# Nanobody substitutions against a KANL3/Tex30 hydrolase-like domain

The target is a KANL3/Tex30 alpha/beta hydrolase-like domain-containing protein from a Dehalococcoidia bacterium.

Target sequence: MFLKPTVSRAEGLVIGGKSMGGRIASMVAEEAGVAGVVCFGYPFHPPGKPDRLRTAHLEPIRTPVLILQGERDPFGRREEVAGYGLSEQVRLHWLVDGDHGLKPRKASGRTEAENLAEAVGEAARFVFEVTGG

Starting nanobody, numbered sequentially along the chain: QVQLVESGGGVVQAGGSLRLSCAASGSLADADVIAWYRQAPGNVRRLVAAIYSRYGIENYEDSVRGRFTISRDNAENTVSLQMNSLKPEDTAIYYCNVFDMDLDFLIVKLSWGQGTQVTVSS

Co-folded model of the target and the binder:
């Protein structure tokens, strides 16, 4: 069967960022044809305004998205996000006791460096997963 | 964009050792993630070992832990994989890759070179 020529997507490209940068990346991902998106601290809603969700495009999204989220992130706490209707392509990885910068409190027994290392490690695995063969 | 060339592969008896090398066209000093992968016949490419440079963490696939050592030489601008106590199941094409992990603005495109063949005979 002869296939029509198509415009190449951005195969092997992963985009992302912190907070709003990660959200913007997730919003353009399907049009850009990227292999995946990584968000460090997704801003699900403004702090104190849990009804102003920024998840509409994440409900039908078919592009793999990794969200590295602190459990105590005021933009979207672990218990809040559990109730969202996110696409199965959206994967949450929770950093213990982390705030919006993934920074835990001293009493948690975790350090900021440990949370960041865990987040970078998970992001790196995701990059390899969605761009590898 | 950094170009990477893998070398050091070959045929070795089970129990033997090989040292793979990865030469980069650009500086490795600032790379956040440096990794070796392998692809066995009929399988997908899988992570073998990685350095997460910013945090000084090395990670290894369970099947190679204690046998393989990843290292970086910034002066020679290379990354290496020392493979000891080789087993037939280590037979694969080995690849390296590197990228930055800028948490504020991430853009990563990985491309794969030809790799270097490692064949471990019984």

None of these binders has been made or tested; all structures and binding effects are predictions.

## The CDR3 loop

Problem: Do F99L and L110Y together make the starting design a better binder?

Solution: No, a worse one is predicted. Both CDR3 residues originally rest against V127 and F128 of a target helix, and F99 also reaches A124. The variant cannot be placed reliably, so its contacts are unknown. Losing a ring at 99 or adding one at 110 could spoil this hydrophobic fit.

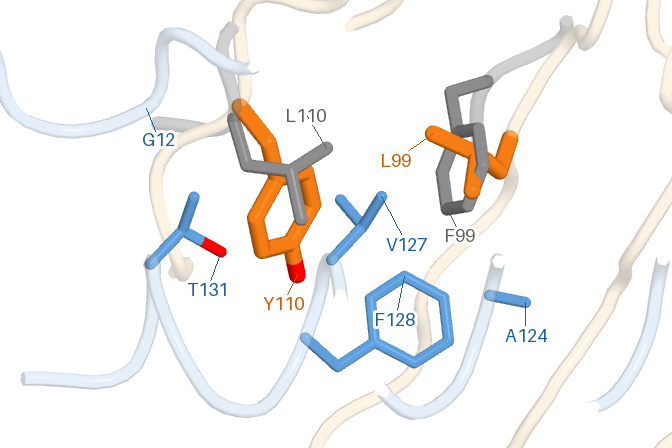
F99L and L110Y near target A124, V127 and F128, with old side chains gray, new ones orange and target residues blue. Each close-up shows one of several predicted models, with close polar atoms joined by dashes; the text counts only contacts that most of the models share.

Problem: Can you tell whether L103F with L106H improves or worsens binding?

Solution: It greatly worsens predicted binding. The binder's L103 and L106 form backbone hydrogen bonds with target strand residues K18 and G16, and lie against target F40 and V38, respectively. No dependable model of this complex emerges, and the loss cannot be assigned to either substitution alone.

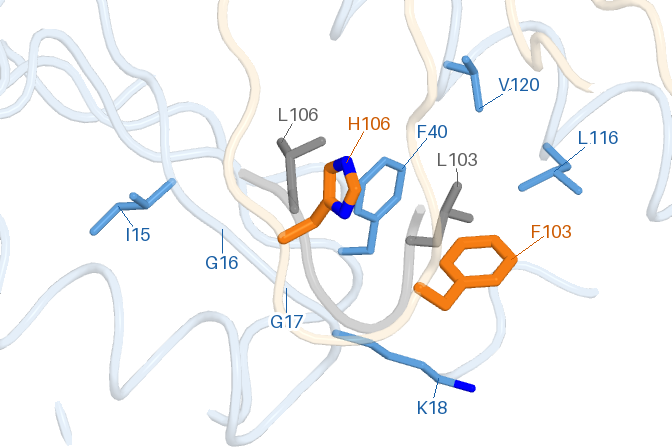
L103F and L106H near target G16, K18 and F40.

Problem: What is the likely effect of L106I?

Solution: Likely a loss in binding. The binder's I106 keeps the backbone bond to target G16 and the contact with V38, adding I15, G17 and F40. Elsewhere, binder I57 gains target A117, but binder Y52 and M101 lose target G121 and V120. Branching near the backbone may disturb how the binder sits, so extra local contacts need not help.

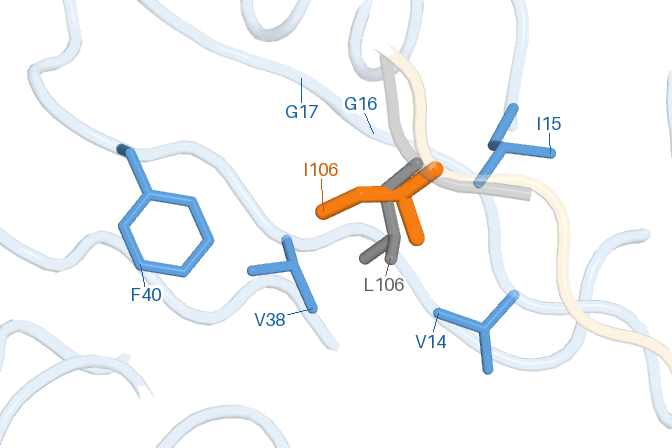
L106I beside target I15, G16, G17, V38 and F40.

Problem: Predict the consequence of V108I for target engagement.

Solution: Probably weaker engagement. The binder's V108 hydrogen-bonds through its backbone to target V14 and touches target V127. Isoleucine may be slightly too large for this arrangement, but the variant's placement is too uncertain to show that.

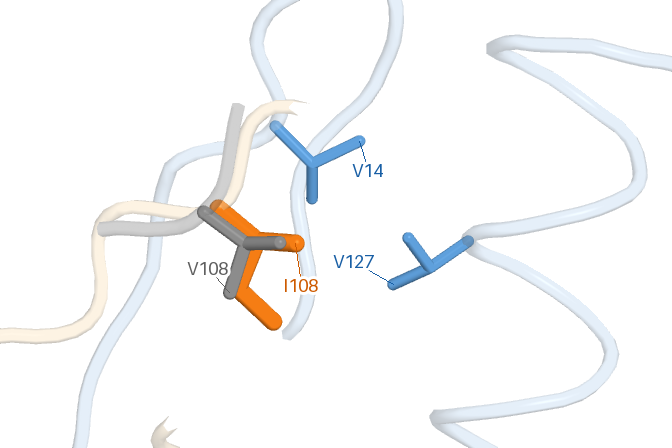
V108I near target V14 and V127.

Problem: Claim: the L106K, V108L variant binds better than the best design so far. Agree or disagree?

Solution: Disagree; it is predicted to bind worse. Both binder positions pair with the target strand, at G16 and V14. Lysine brings a charge near target V38, and leucine needs more room than valine. Either might interfere, though there is no trustworthy structure to check.

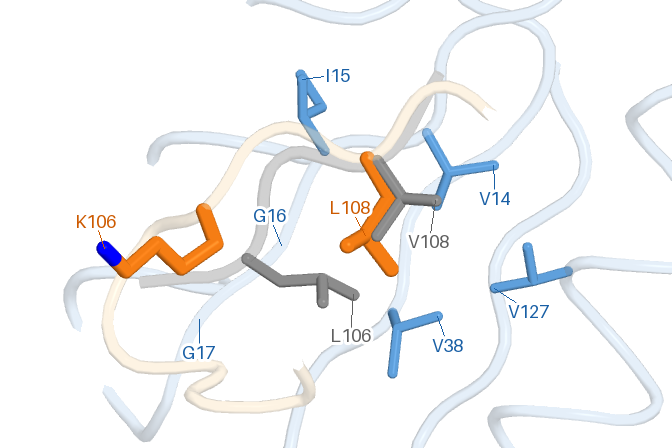
L106K and V108L near target V14, G16, V38 and V127.

Problem: Is my colleague right that the L106Y, K109I variant binds more poorly than the best design so far?

Solution: Yes, much more poorly, according to the prediction. The binder's L106 lies against target G16 and V38, while its K109 touches L13 in a target loop. The variant finds no convincing placement. A ring at 106 may crowd the strand, but K109I could also contribute. The starting design remains the best so far.

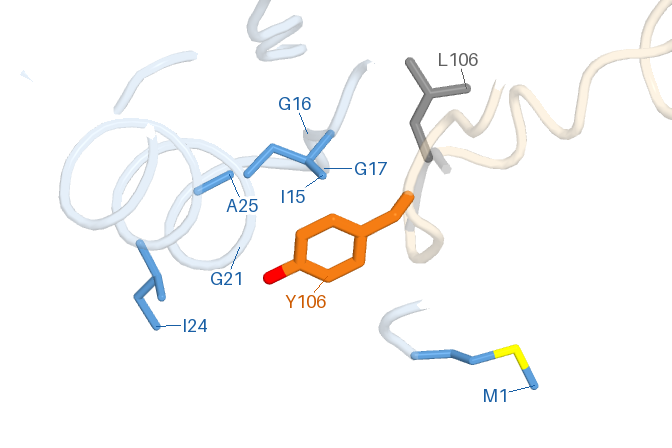
L106Y near target I15, G16, G17 and G21.

## Facing the target helix

Problem: Does L110M make this nanobody a better binder?

Solution: Yes, it is predicted to. The binder's M110 keeps target V127 and F128 and also reaches A124, plausibly because its long, flexible chain can follow the helix surface. The whole binder resettles: its Y52, Y55 and F99 gain target A117, A113 and A123, respectively. Meanwhile, its M101 leaves target A123 and A124, and its L103 loses the backbone bond to target K18. L110M is carried forward.

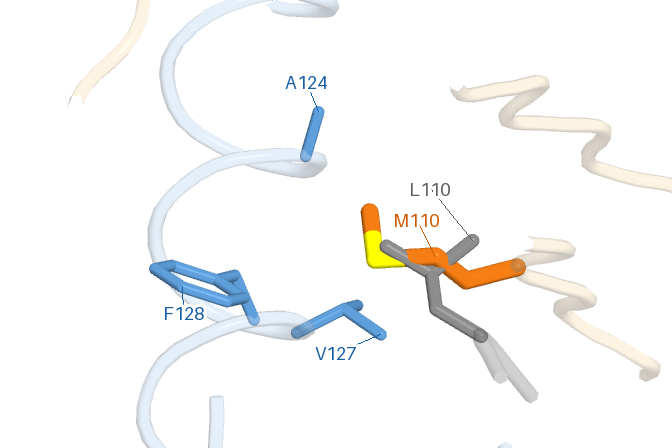
L110M beside target A124, V127 and F128, with the old binder overlaid on the new pose.

Problem: Can you tell whether V33R improves or worsens binding?

Solution: It greatly improves predicted binding. In the best design so far, V33 of CDR1 only grazes target V120, whereas R33 lies against target A124. Arginine's long hydrocarbon stem may bridge a gap that valine cannot. No salt bridge appears, and the contacts do not fully explain so large a gain. V33R is kept.

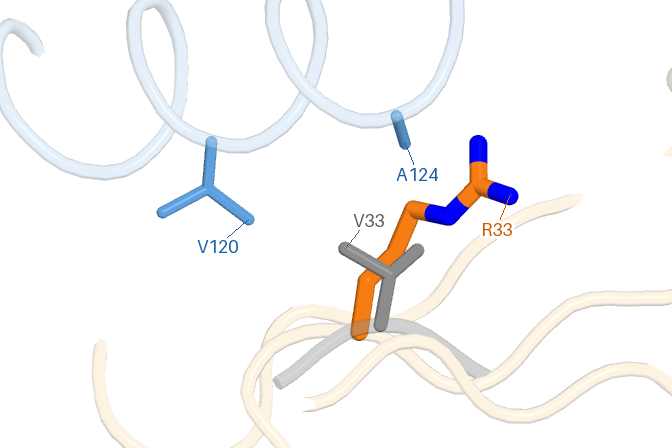
V33R beside target V120 and A124.

Problem: What is the likely effect of Y52G?

Solution: Likely a loss in binding. Y52 of CDR2 covers target A117, V120 and G121, small residues that leave room for a broad ring. Glycine makes no lasting contact. The binder's R33 picks up target V120 and G121, but its Y55, I57 and L103 lose target A117, E114 and F40, respectively. The ring seems to help seat its neighbours too.

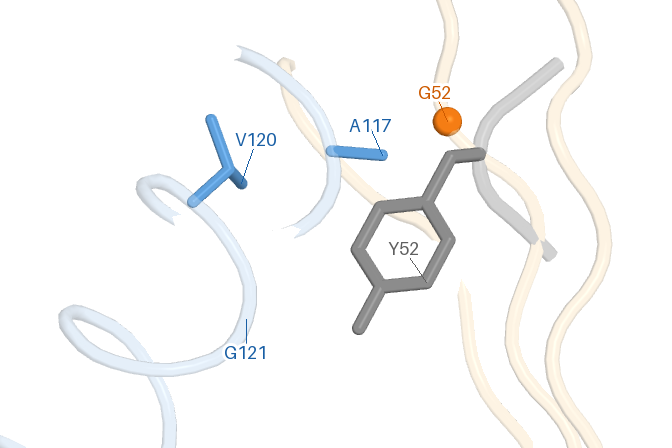
Y52G beside target A117, V120 and G121.

Problem: Predict the consequence of M110V for target engagement.

Solution: Probably weaker engagement. The binder's M110 spans target A124, V127 and F128, while valine just brushes V127. Binder V108 also loses target I15. As with the earlier move from leucine to methionine, reach appears to matter here beyond simple hydrophobicity.

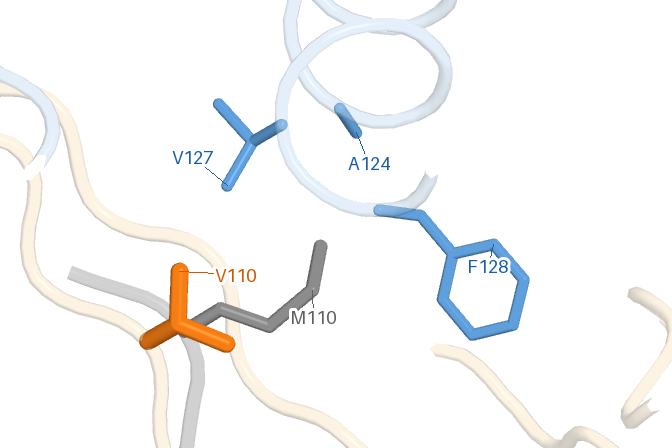
M110V beside target A124, V127 and F128.

## Between the helix and the sheet

Problem: Claim: the L103F, F105A variant binds better than the best design so far. Agree or disagree?

Solution: Agree, it is predicted to bind better. The binder's F103 meets the same target residues as leucine: G16, G17, K18 and F40. Neither side chain at binder position 105 holds onto the target, and binder L106 loses its packing against target G16.

A flat ring may cover the glycines better, or alanine may ease the loop's shape. The contacts do not settle which matters, and both substitutions are kept. The earlier poor result with L103F involved a different partner substitution and a different parent design.

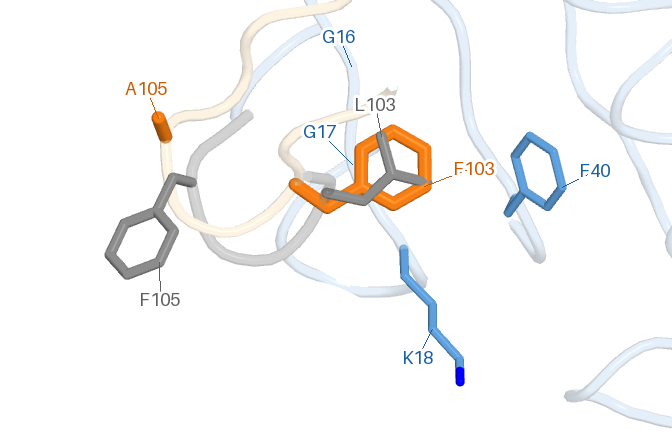
L103F and F105A with target G16, G17, K18 and F40.

Problem: My colleague thinks the F99L variant binds more poorly than the best design so far. Is that true?

Solution: No, predicted binding is comparable. The binder's F99 touches target V120, A123, A124 and V127, and leucine retains only A124. The lost contacts cost surprisingly little, suggesting that the ring is not essential in this design. With no gain, F99 stays.

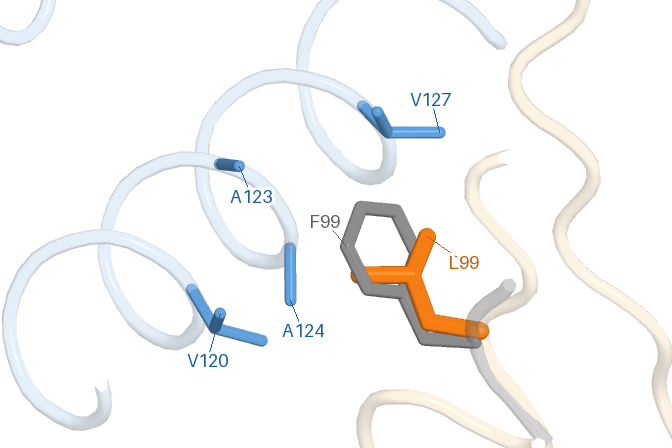
F99L beside target V120, A123, A124 and V127.

Problem: Do Y52L and F99M together make this a better binder?

Solution: No, a much worse one is predicted. The binder's L52 keeps target A117 and V120 but loses G121, and its M99 keeps only target A123 and A124. Binder R33 gains target V120, while binder Y55, I57 and V108 lose target A117, E114 and I15, respectively. The CDR2 losses echo Y52G, making the missing tyrosine a plausible cause, but neither substitution is tried alone.

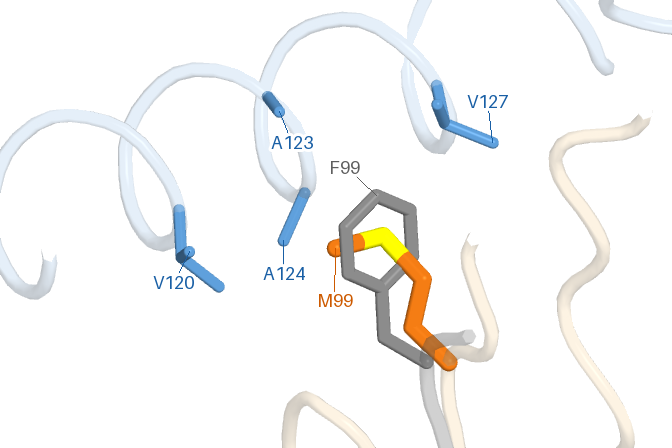
F99M beside target V120, A123, A124 and V127.

## Along the paired strand

Problem: Can you tell whether V108I improves or worsens binding in the best design so far?

Solution: Neither; the prediction looks neutral. The binder's I108 keeps the backbone bond to target V14 and the contacts with V14 and I15, adding V38. Binder Y55 also gains target V120. This substitution hurt the starting design, where position 108 touched target V127, so the resettled binder may offer more room. V108 stays.

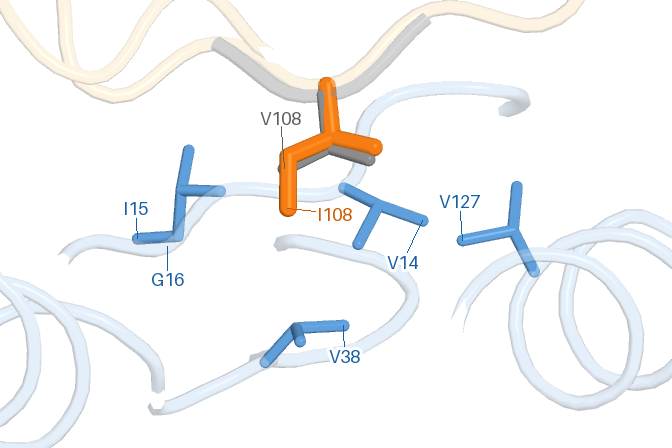
V108I beside target V14, I15 and V38.

Problem: What is the likely effect of L106G?

Solution: Likely no real change in binding. Glycine gives up leucine's contact with target G21 but keeps the backbone bond to target G16. Binder Y55 gains target V120, and binder V108 loses target I15. In this design, position 106 seems to contribute mainly through its backbone. The substitution is not kept.

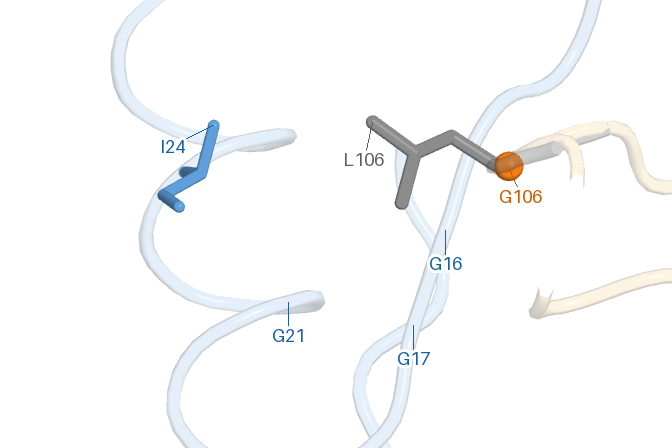
L106G beside target G16, G17 and G21.

Problem: Predict the consequence of F99L with L106Q for target engagement.

Solution: Probably no change in engagement. The binder's L99 again touches only target A124. Its Q106 keeps the bond to target G16 and replaces leucine's packing against target G21 with a hydrogen bond to that residue's backbone. Binder V108 loses target I15. These could be offsetting effects, though F99L alone was neutral. Neither substitution is kept.

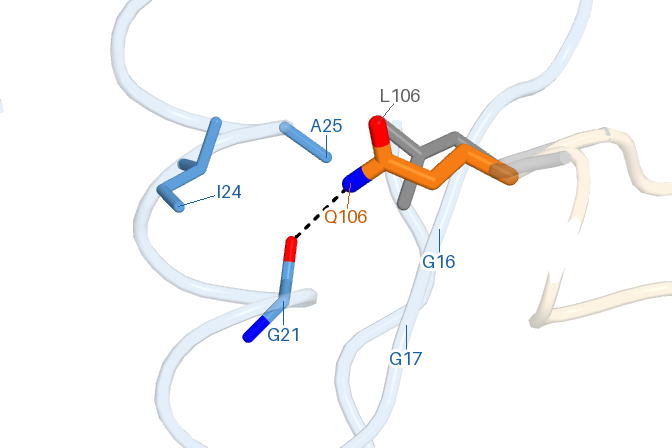
L106Q beside target G16, G17 and G21.

Problem: Claim: the L106Q variant binds better than the best design so far. Agree or disagree?

Solution: Disagree; predicted binding is about equal. The binder's Q106 again bonds to the backbone of target G16 and G21, and its V108 again loses target I15. The new hydrogen bond may only repay the cost of taking glutamine out of water. L106 stays.

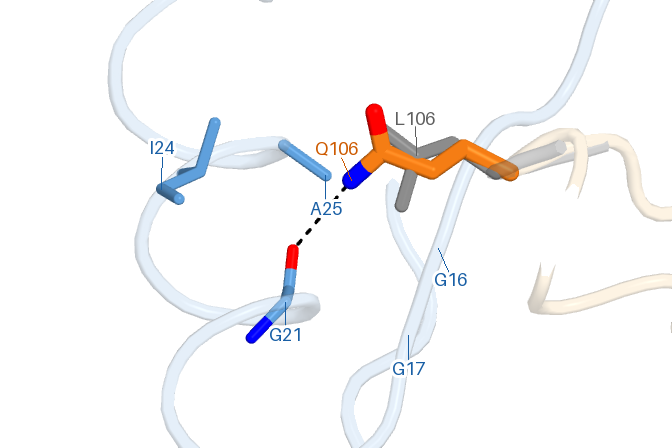
L106Q alone, beside target G16, G17, G21 and I24.

## What this target wants from a binder

The best design overall carries V33R, L103F, F105A and L110M. It is predicted to bind far better than the start, and its interface is modelled with confidence.

Final sequence: QVQLVESGGGVVQAGGSLRLSCAASGSLADADRIAWYRQAPGNVRRLVAAIYSRYGIENYEDSVRGRFTISRDNAENTVSLQMNSLKPEDTAIYYCNVFDMDFDALIVKMSWGQGTQVTVSS

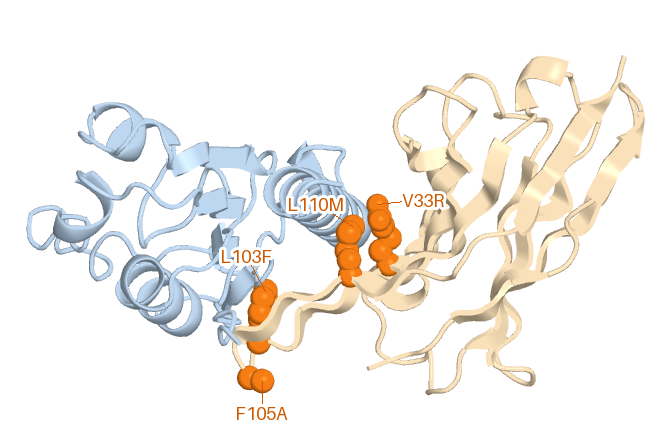
The whole final complex, with the target pale blue, the binder pale orange and side chains that differ from the start as orange spheres.

The predictions favor broad coverage of the target helix from A113 to F128. They favor long side chains at binder positions 33 and 110, with arginine reaching target A124 and methionine spanning A124, V127 and F128. Tyrosine at binder position 52 suits the shallow surface around target A117, V120 and G121, supported by binder Y55 and I57. Binder position 99 accepts phenylalanine or leucine, and framework residues Y37, R45 and W112 gather around target F128.

On the sheet, the predictions favor backbone pairing of binder 106 and 108 with target G16 and V14, plus F103 over target G16, G17, K18 and F40, a gain seen only together with A105. In the improved design, position 106 tolerates leucine, glycine or glutamine, and position 108 valine or isoleucine.

The predictions argue against shortening binder M110 or removing the Y52 ring. Isoleucine at 106 also hurt the starting design, as did paired substitutions placing histidine, lysine or tyrosine there. Extra contacts alone do not ensure better predicted binding, and a substitution's effect can change once the binder sits differently.